How does a small helical protein take hold of a surface made largely of beta strands? On this site, nonpolar side chains lay among backbone groups available for hydrogen bonding, with loops around the margins, so a binder had to accommodate greasy and polar chemistry side by side. The target was a DUF4258 domain-containing protein from Chromatium okenii, and the binder was a minibinder of 88 residues. Every structure and every verdict on binding here came from prediction, and none from experiment.

The target sequence: MDDMNTEIESVLQNPQLVRLSRSDKSVRLFYRFYAQTIVGSKWLCVVVKYTDIDAFIITAYLTDKPKAGEELWLIK

The starting binder: SQPLVLYLLEQGNLSEVQKIFVENAKNGRAIEALAVFARILDHEDMSRKDFEKLADTMVKEAEKQGVDAKEIKSRMKILIDIKFFDNQ

The predicted pose of the binder on its target:
């Protein structure tokens, strides 16, 4: 259960790619690539909504590729 | 849940995937429930209207089982918007 929370924290603290959602400029998509998950090589995407006063995680899910979006922080 | 959801989507078993959504929603695991819907959006090639109908069905089923799904419903809309605007 709590492995997902650890992985979410890791992605948010050290993302490899950050995309700004085109549909909602308050939404950012944080990604890290994991070569050896139980289902193979996957990106973990963490979706975060920012408000004027805080930010909260909408969800986190495994995907084969990051979504296109407004660029762009290549962080590593 | 992510591996099981991926397997069930590969098998075309959307009915069982929807049950996983409801189970997570019932148990207060909103992030996990929304992850199920995000995987549906990532895997399936439906129109926006069809995804909206699917989301409504999933929310109504959760509500029948006593879930206050107002917040989940709102966040599902955000995920649909990401799919259809961020892939253009």
């Amino acid at each position: 259960m709590d492995d997902m929370n650890t992985e979410i924290e890791s992605v948010l603290q050290n993302p490899q790619l950050v995309r700004l959602s085109r549909s909602d400029k308050s939404v950012r998509l944080f990604y890290r690539f994991y070569a050896q998950t139980i289902v193979g090589s996957k990106w973990l995407c963490v979706v975060v909504k920012y408000t004027d006063i805080d930010a909260f995680i909408i969800t986190a899910y495994l995907t084969d590729k990051p979504k296109a979006g407004e660029e762009l922080w290549l962080i590593k | 849940s992510q591996p099981l959801v991926l397997y069930l989507l590969e098998q075309g078993n959307l009915s069982e995937v929807q049950k996983i959504f409801v189970e997570n929603a019932k148990n207060g695991r909103a992030i996990e429930a929304l992850a199920v819907f995000a995987r549906i959006l990532d895997h399936e090639d439906m129109s926006r209207k069809d995804f909206e109908k699917l989301a409504d069905t999933m929310v109504k089923e959760a509500e029948k089982q006593g879930v206050d799904a107002k917040e989940i419903k709102s966040r599902m809309k955000i995920l649909i918007d990401i799919k259809f605007f961020d892939n253009q």

In the starting model, the binder's third and fifth helices lay against the target stretch from Phe56 to Thr63. Its first helix reached target Ile38, Val39 and Tyr61, and its C-terminal tail met the target loop of Ser21, Arg22 and Ser23. This design was the first baseline. Each mutant carried one replacement and was compared with the baseline, meaning the best design up to that point.

The first mutant changed binder phenylalanine 85 to leucine, in the tail, where the ring had rested against target Ser23. Predicted binding was essentially unchanged, and the baseline stood. Leucine touched the same serine, which suggested that this contact had no particular need of an aromatic ring.

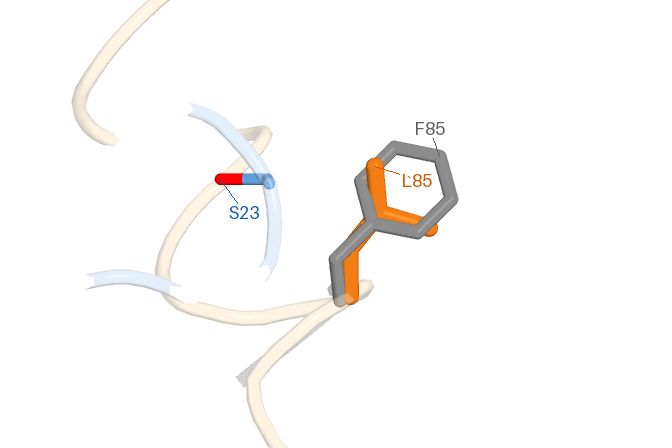
Phenylalanine 85 to leucine beside target Ser23, with the old side chain in gray, the new one in orange and the target in blue. Throughout, dashed lines are the polar contacts of just the one model drawn; only those that persist from model to model count as bonds in the text.

At the tip of the tail, glutamine 88 to glutamate altered a binder residue whose backbone had hydrogen-bonded to target Arg22. The mutant ranked about level with the baseline. Glu88 made no lasting contact with the target, perhaps because a chain end moves too freely to hold a charge in place.

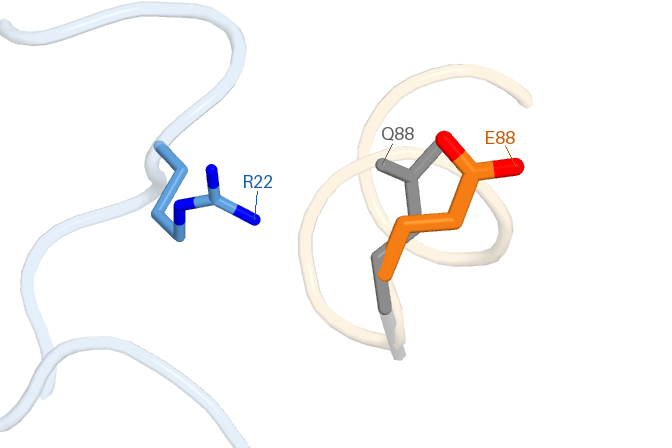
Glutamine 88 to glutamate, with target Arg22.

In the binder's third helix came alanine 35 to methionine. The alanine had made a hydrogen bond through its backbone to target Thr59. The result was a large predicted loss, and the mutant could not be placed on the target with confidence. Where a backbone comes that close to its partner, there was probably no room for a long side chain.

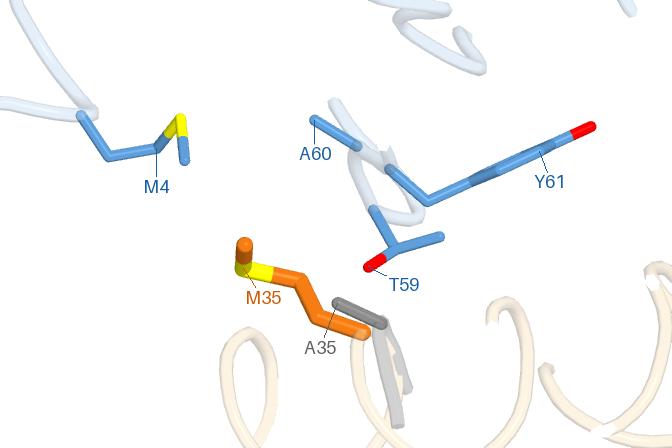
Alanine 35 to methionine, with target Met4, Thr59, Ala60 and Tyr61.

Leucine 79 to phenylalanine involved a residue of the binder's fifth helix that had nestled against target Val47, Ile58 and Thr59. Predicted binding was sharply reduced, with no reliable bound arrangement. Both residues are hydrophobic, so shape was the likely problem: a broad, rigid ring may not have fitted where the branched leucine did.

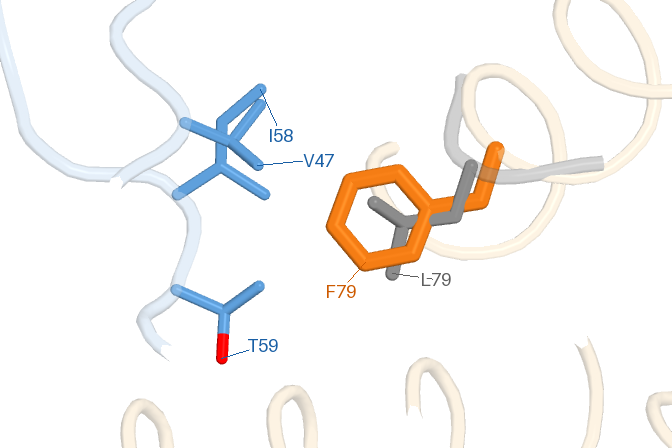
Leucine 79 to phenylalanine, overlaid on the baseline pose, with target Val47, Ile58 and Thr59.

Further along that helix, aspartate 81 to proline replaced a residue that only grazed target Ser23. This mutant ranked far worse, and its position on the target became uncertain. So slight a contact could hardly account for that. Proline lacks the amide hydrogen that helical bonding uses, and it probably distorted the helix leading into the tail.

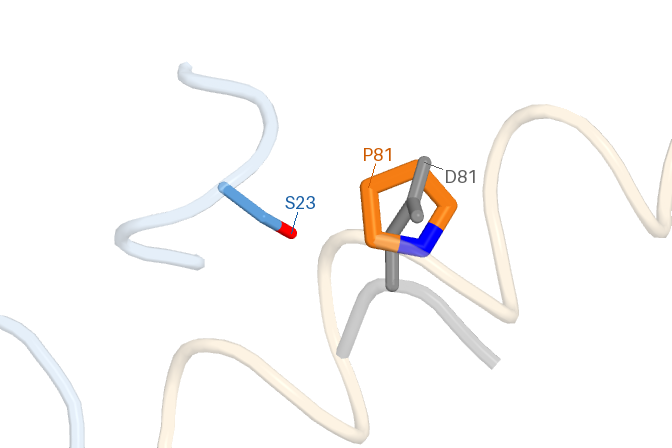
Aspartate 81 to proline, superimposed on the baseline pose, with target Ser23.

Next was aspartate 86 to asparagine, in the binder's tail. The aspartate had lain against target Ser21 and Arg22, hydrogen-bonding to Ser21 and to the backbone of Arg22 and Ser23. Predicted binding fell steeply, and no trustworthy complex emerged. Asparagine is nearly the same size, but it is neutral and swaps an acceptor oxygen for a donor group. The inference was that this loop favored a carboxylate, which accepts hydrogen bonds well from backbone amides.

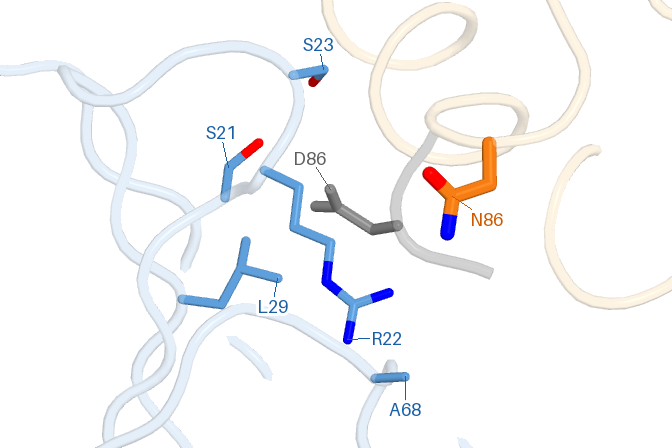
Aspartate 86 to asparagine, overlaid on the baseline pose, with target Ser21, Arg22, Ser23, Leu29 and Ala68.

Another mutant changed alanine 35 to serine, again at the binder position whose backbone bonded to target Thr59. Predicted binding held roughly steady, so alanine stayed. Serine kept that bond and added one to the backbone of target Ala60, while binder Gln2 lost its own bond to Ala60 and binder Glu32 met target Met4. Taken with methionine, this pointed to a size limit, within which the hydroxyl seemed merely to trade one bond for another.

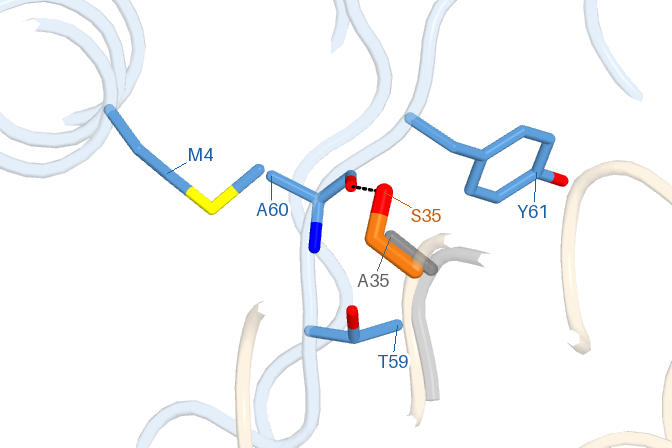
Alanine 35 to serine, with target Met4, Thr59, Ala60 and Tyr61.

Aspartate 86 to serine returned to the binder residue that hydrogen-bonded along the target loop from Ser21 to Ser23. The predicted loss was large, and the model offered no dependable placement. Like asparagine, serine can form hydrogen bonds but has no charge, which strengthened the case that polarity alone was insufficient here.

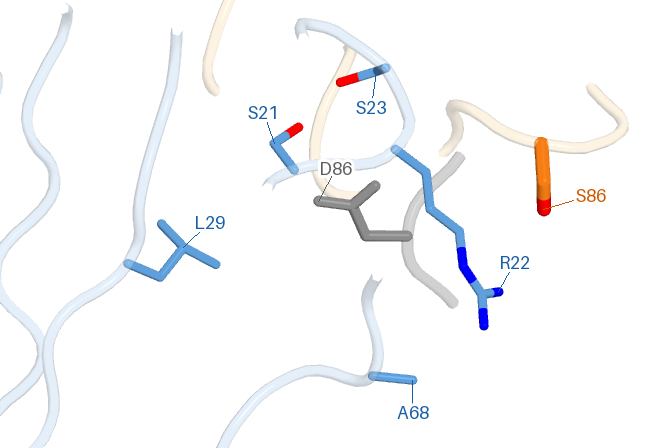
Aspartate 86 to serine, laid over the baseline pose, with target Ser21, Arg22, Ser23, Leu29 and Ala68.

In the binder's fifth helix, arginine 75 to lysine exchanged a side chain that had leaned on target Phe56 and Ile58. The ranking scarcely moved. Lysine lay against the same residues, and elsewhere binder Gln2 and Glu32 picked up contacts with target Leu62 and Met4, respectively. The carbon stem common to both side chains was probably what this nonpolar patch used.

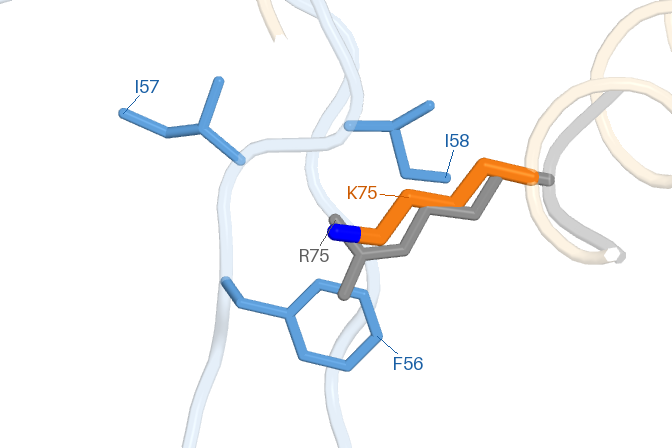
Arginine 75 to lysine, with target Phe56, Ile57 and Ile58.

Then came aspartate 42 to valine, in the binder's third helix, where the aspartate had hydrogen-bonded to target Thr63. Predicted binding was greatly reduced, leaving no convincing bound model. Valine's side chain cannot make that bond, and its branching also suits helices poorly. Either could have contributed.

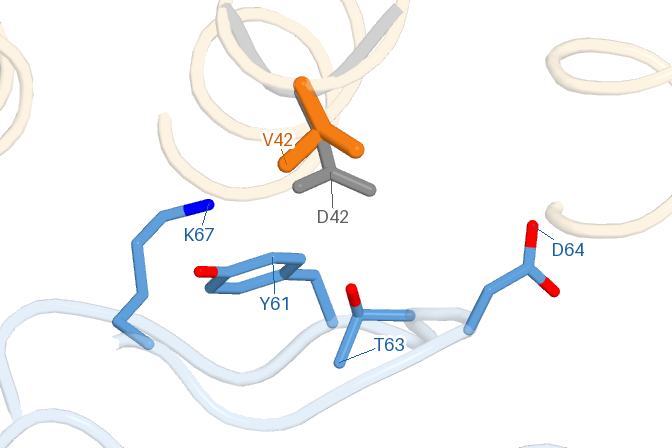
Aspartate 42 to valine, superimposed on the baseline pose, with target Tyr61, Thr63, Asp64 and Lys67.

Back in the tail, phenylalanine 85 to glutamate replaced the binder ring that rested on target Ser23. Predicted binding was improved, and this mutant became the baseline. Glu85 hydrogen-bonded to target Ser21 and Ser23 and to the backbone of Arg22 and Ser23, and it formed a salt bridge with target Lys67. Binder Asp86 gave up its hold on Ser21 and the Arg22 backbone, forming salt bridges with Arg22 and Lys67 instead, while the backbone of binder Ile82 also bonded to Lys67. The likely advantage was that one acid now occupied the loop while its neighbor was free to pair with the surrounding positive charges.

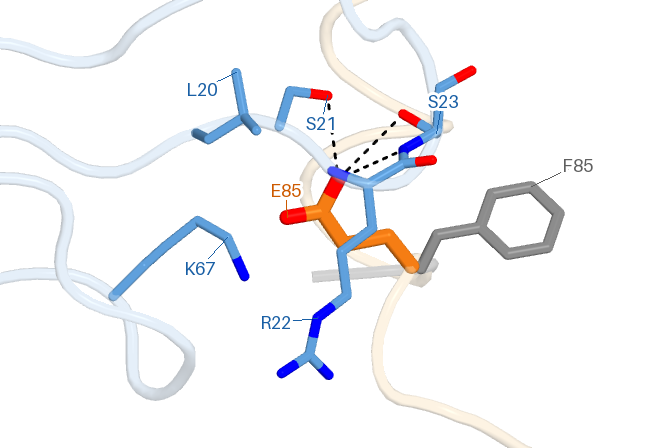
Phenylalanine 85 to glutamate, with target Leu20, Ser21, Arg22, Ser23 and Lys67.

With Glu85 in place, isoleucine 31 to glutamine altered a residue of the binder's third helix that had packed against target Ile57 and Thr59 and bonded through its backbone to Thr59. There was no clear predicted gain or loss, and isoleucine was retained. Glutamine kept the backbone bond and the Ile57 contact, and it exchanged the packing on Thr59 for a hydrogen bond to the backbone of Ile57. The two ways of meeting the strand appeared roughly equivalent.

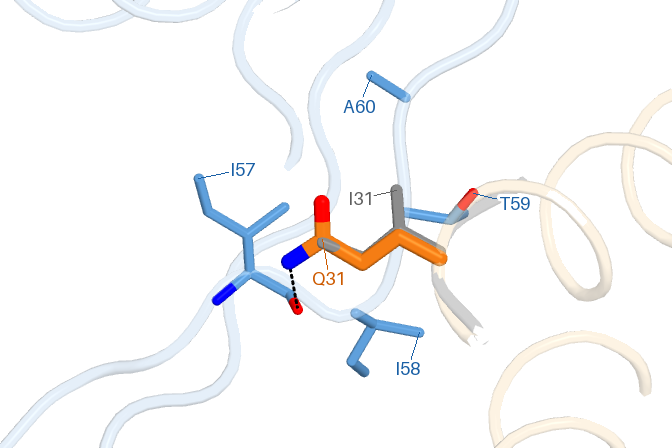
Isoleucine 31 to glutamine, with target Ile57, Ile58, Thr59 and Ala60.

Glutamate 85 to arginine reversed the charge of the binder residue that engaged the target's Ser21 loop and Lys67. It ranked far worse than the baseline. Arg85 merely touched Ser23. Binder Asp86 made hydrogen bonds to Ser21 and Ser23 but lost its salt bridges, and binder Ile82 lost its bond to Lys67. Arginine could not stand in as an acceptor, and its charge was presumably unwelcome near target Arg22 and Lys67.

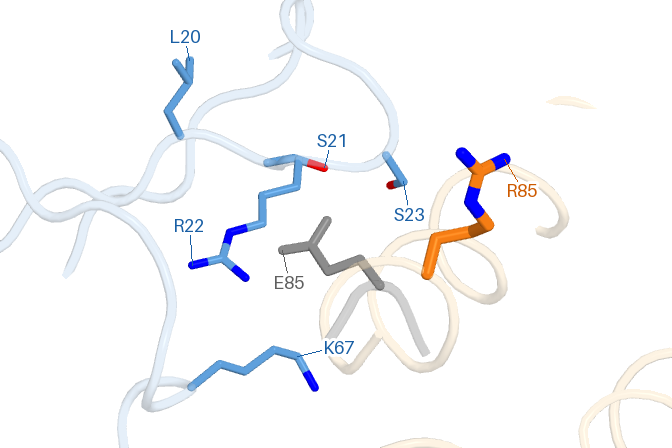
Glutamate 85 to arginine, with target Leu20, Ser21, Arg22, Ser23 and Lys67.

Aspartate 81 to glutamate lengthened the binder side chain that just brushed target Ser23. Predicted binding stayed about where it was. The contact remained marginal, and binder Pro3, far away, slipped off target Val39. Since glutamate is comfortable in a helix, the result fitted the idea that proline's trouble had lain in the backbone.

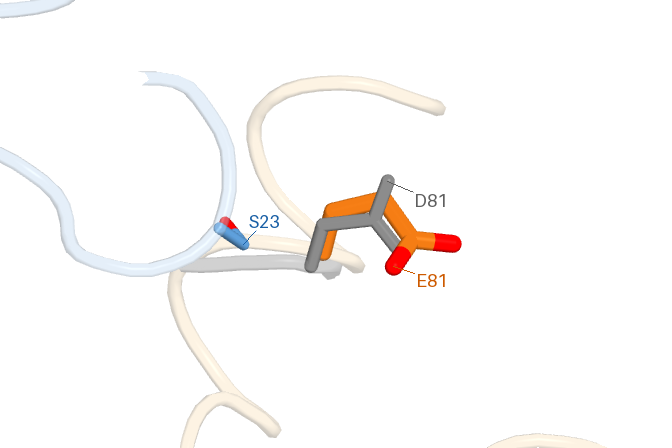
Aspartate 81 to glutamate, with target Ser23.

Next door, isoleucine 82 to alanine shortened a binder residue that had packed against target Leu29 and Lys67, with a backbone hydrogen bond to the lysine. Predicted binding was reduced. Alanine kept the bond but lost the packing, and binder Glu85 no longer pressed against Lys67. Binder Ile78 gained a contact with target Val27, and the backbone of binder Lys83 bonded to Lys67, but these apparently did not make up for the missing hydrophobic bulk.

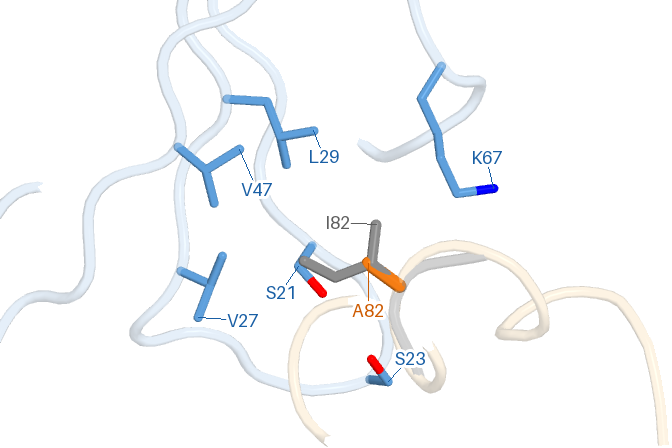
Isoleucine 82 to alanine, with target Ser21, Ser23, Val27, Leu29, Val47 and Lys67.

In the binder's first helix, proline 3 to glutamate changed a residue that had sat against target Ile38 and Val39. The mutant ranked much the same, and proline was kept. Glutamate touched both target residues too, suggesting that this peripheral contact was undemanding about side-chain chemistry.

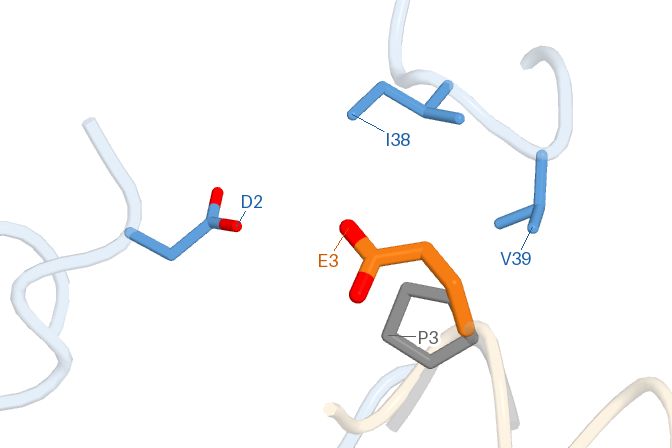
Proline 3 to glutamate, with target Asp2, Ile38 and Val39.

Arginine 39 to leucine, in the binder's third helix, replaced a side chain that had lain on target Tyr61 and hydrogen-bonded to the backbone of Leu62. This brought a predicted gain, and the mutant became the baseline. Leucine stayed on Tyr61 without the hydrogen bond, and binder Leu6 lost touch with target Val39. The contacts alone did not explain the gain. Possibly a compact nonpolar group covered the ring at less cost than a flexible, charged one.

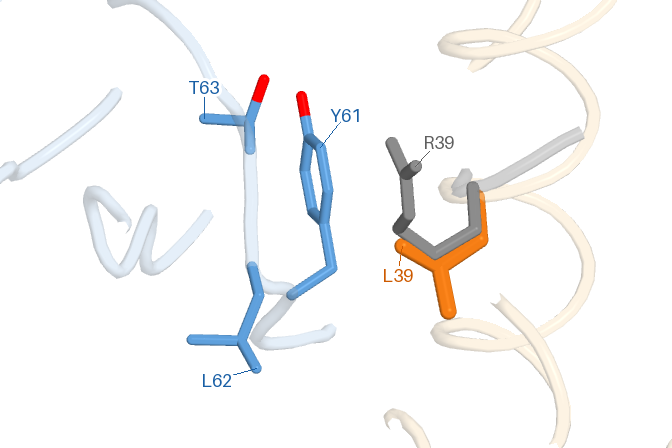
Arginine 39 to leucine, with target Tyr61, Leu62 and Thr63.

That mutant was the best design overall. It carried phenylalanine 85 to glutamate and arginine 39 to leucine, had a confidently modelled interface, and ranked far better than the start in predicted binding.

The final binder: SQPLVLYLLEQGNLSEVQKIFVENAKNGRAIEALAVFALILDHEDMSRKDFEKLADTMVKEAEKQGVDAKEIKSRMKILIDIKFEDNQ

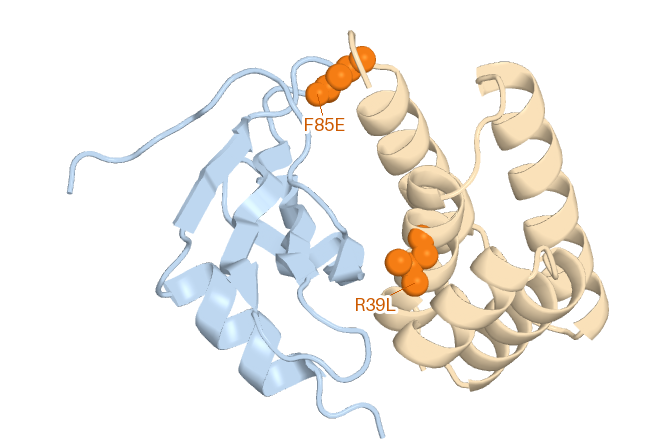
The final complex, with the target in pale blue, the binder in pale orange and the side chains that differ from the start as orange spheres.

So what did this target want from a binder? Over its strands, the predictions favored well-fitted aliphatic side chains: binder Leu79 against target Val47, Ile58 and Thr59, binder Ile82 against target Leu29 and Lys67, and binder Leu39 on target Tyr61. They favored a small residue, alanine or serine, at binder position 35 beside target Thr59, and an aspartate at position 42 to bond with target Thr63. In the tail they favored acids, with Glu85 bonding into the target's Ser21 loop and pairing with Lys67, and Asp86 pairing with Arg22.

Binder positions 3, 31, 75 and 88 tolerated the alternatives tried, and position 81 accepted either acid. The predictions argued against a long side chain at 35, valine at 42, an aromatic ring at 79, proline at 81, trimming 82 to alanine, a positive charge at 85, and neutral substitutes at 86, though those were tried only before Glu85 arrived. Overall, the computed preference was for a snug nonpolar center, with negative charge placed where the target offered hydrogen-bond donors and basic side chains together.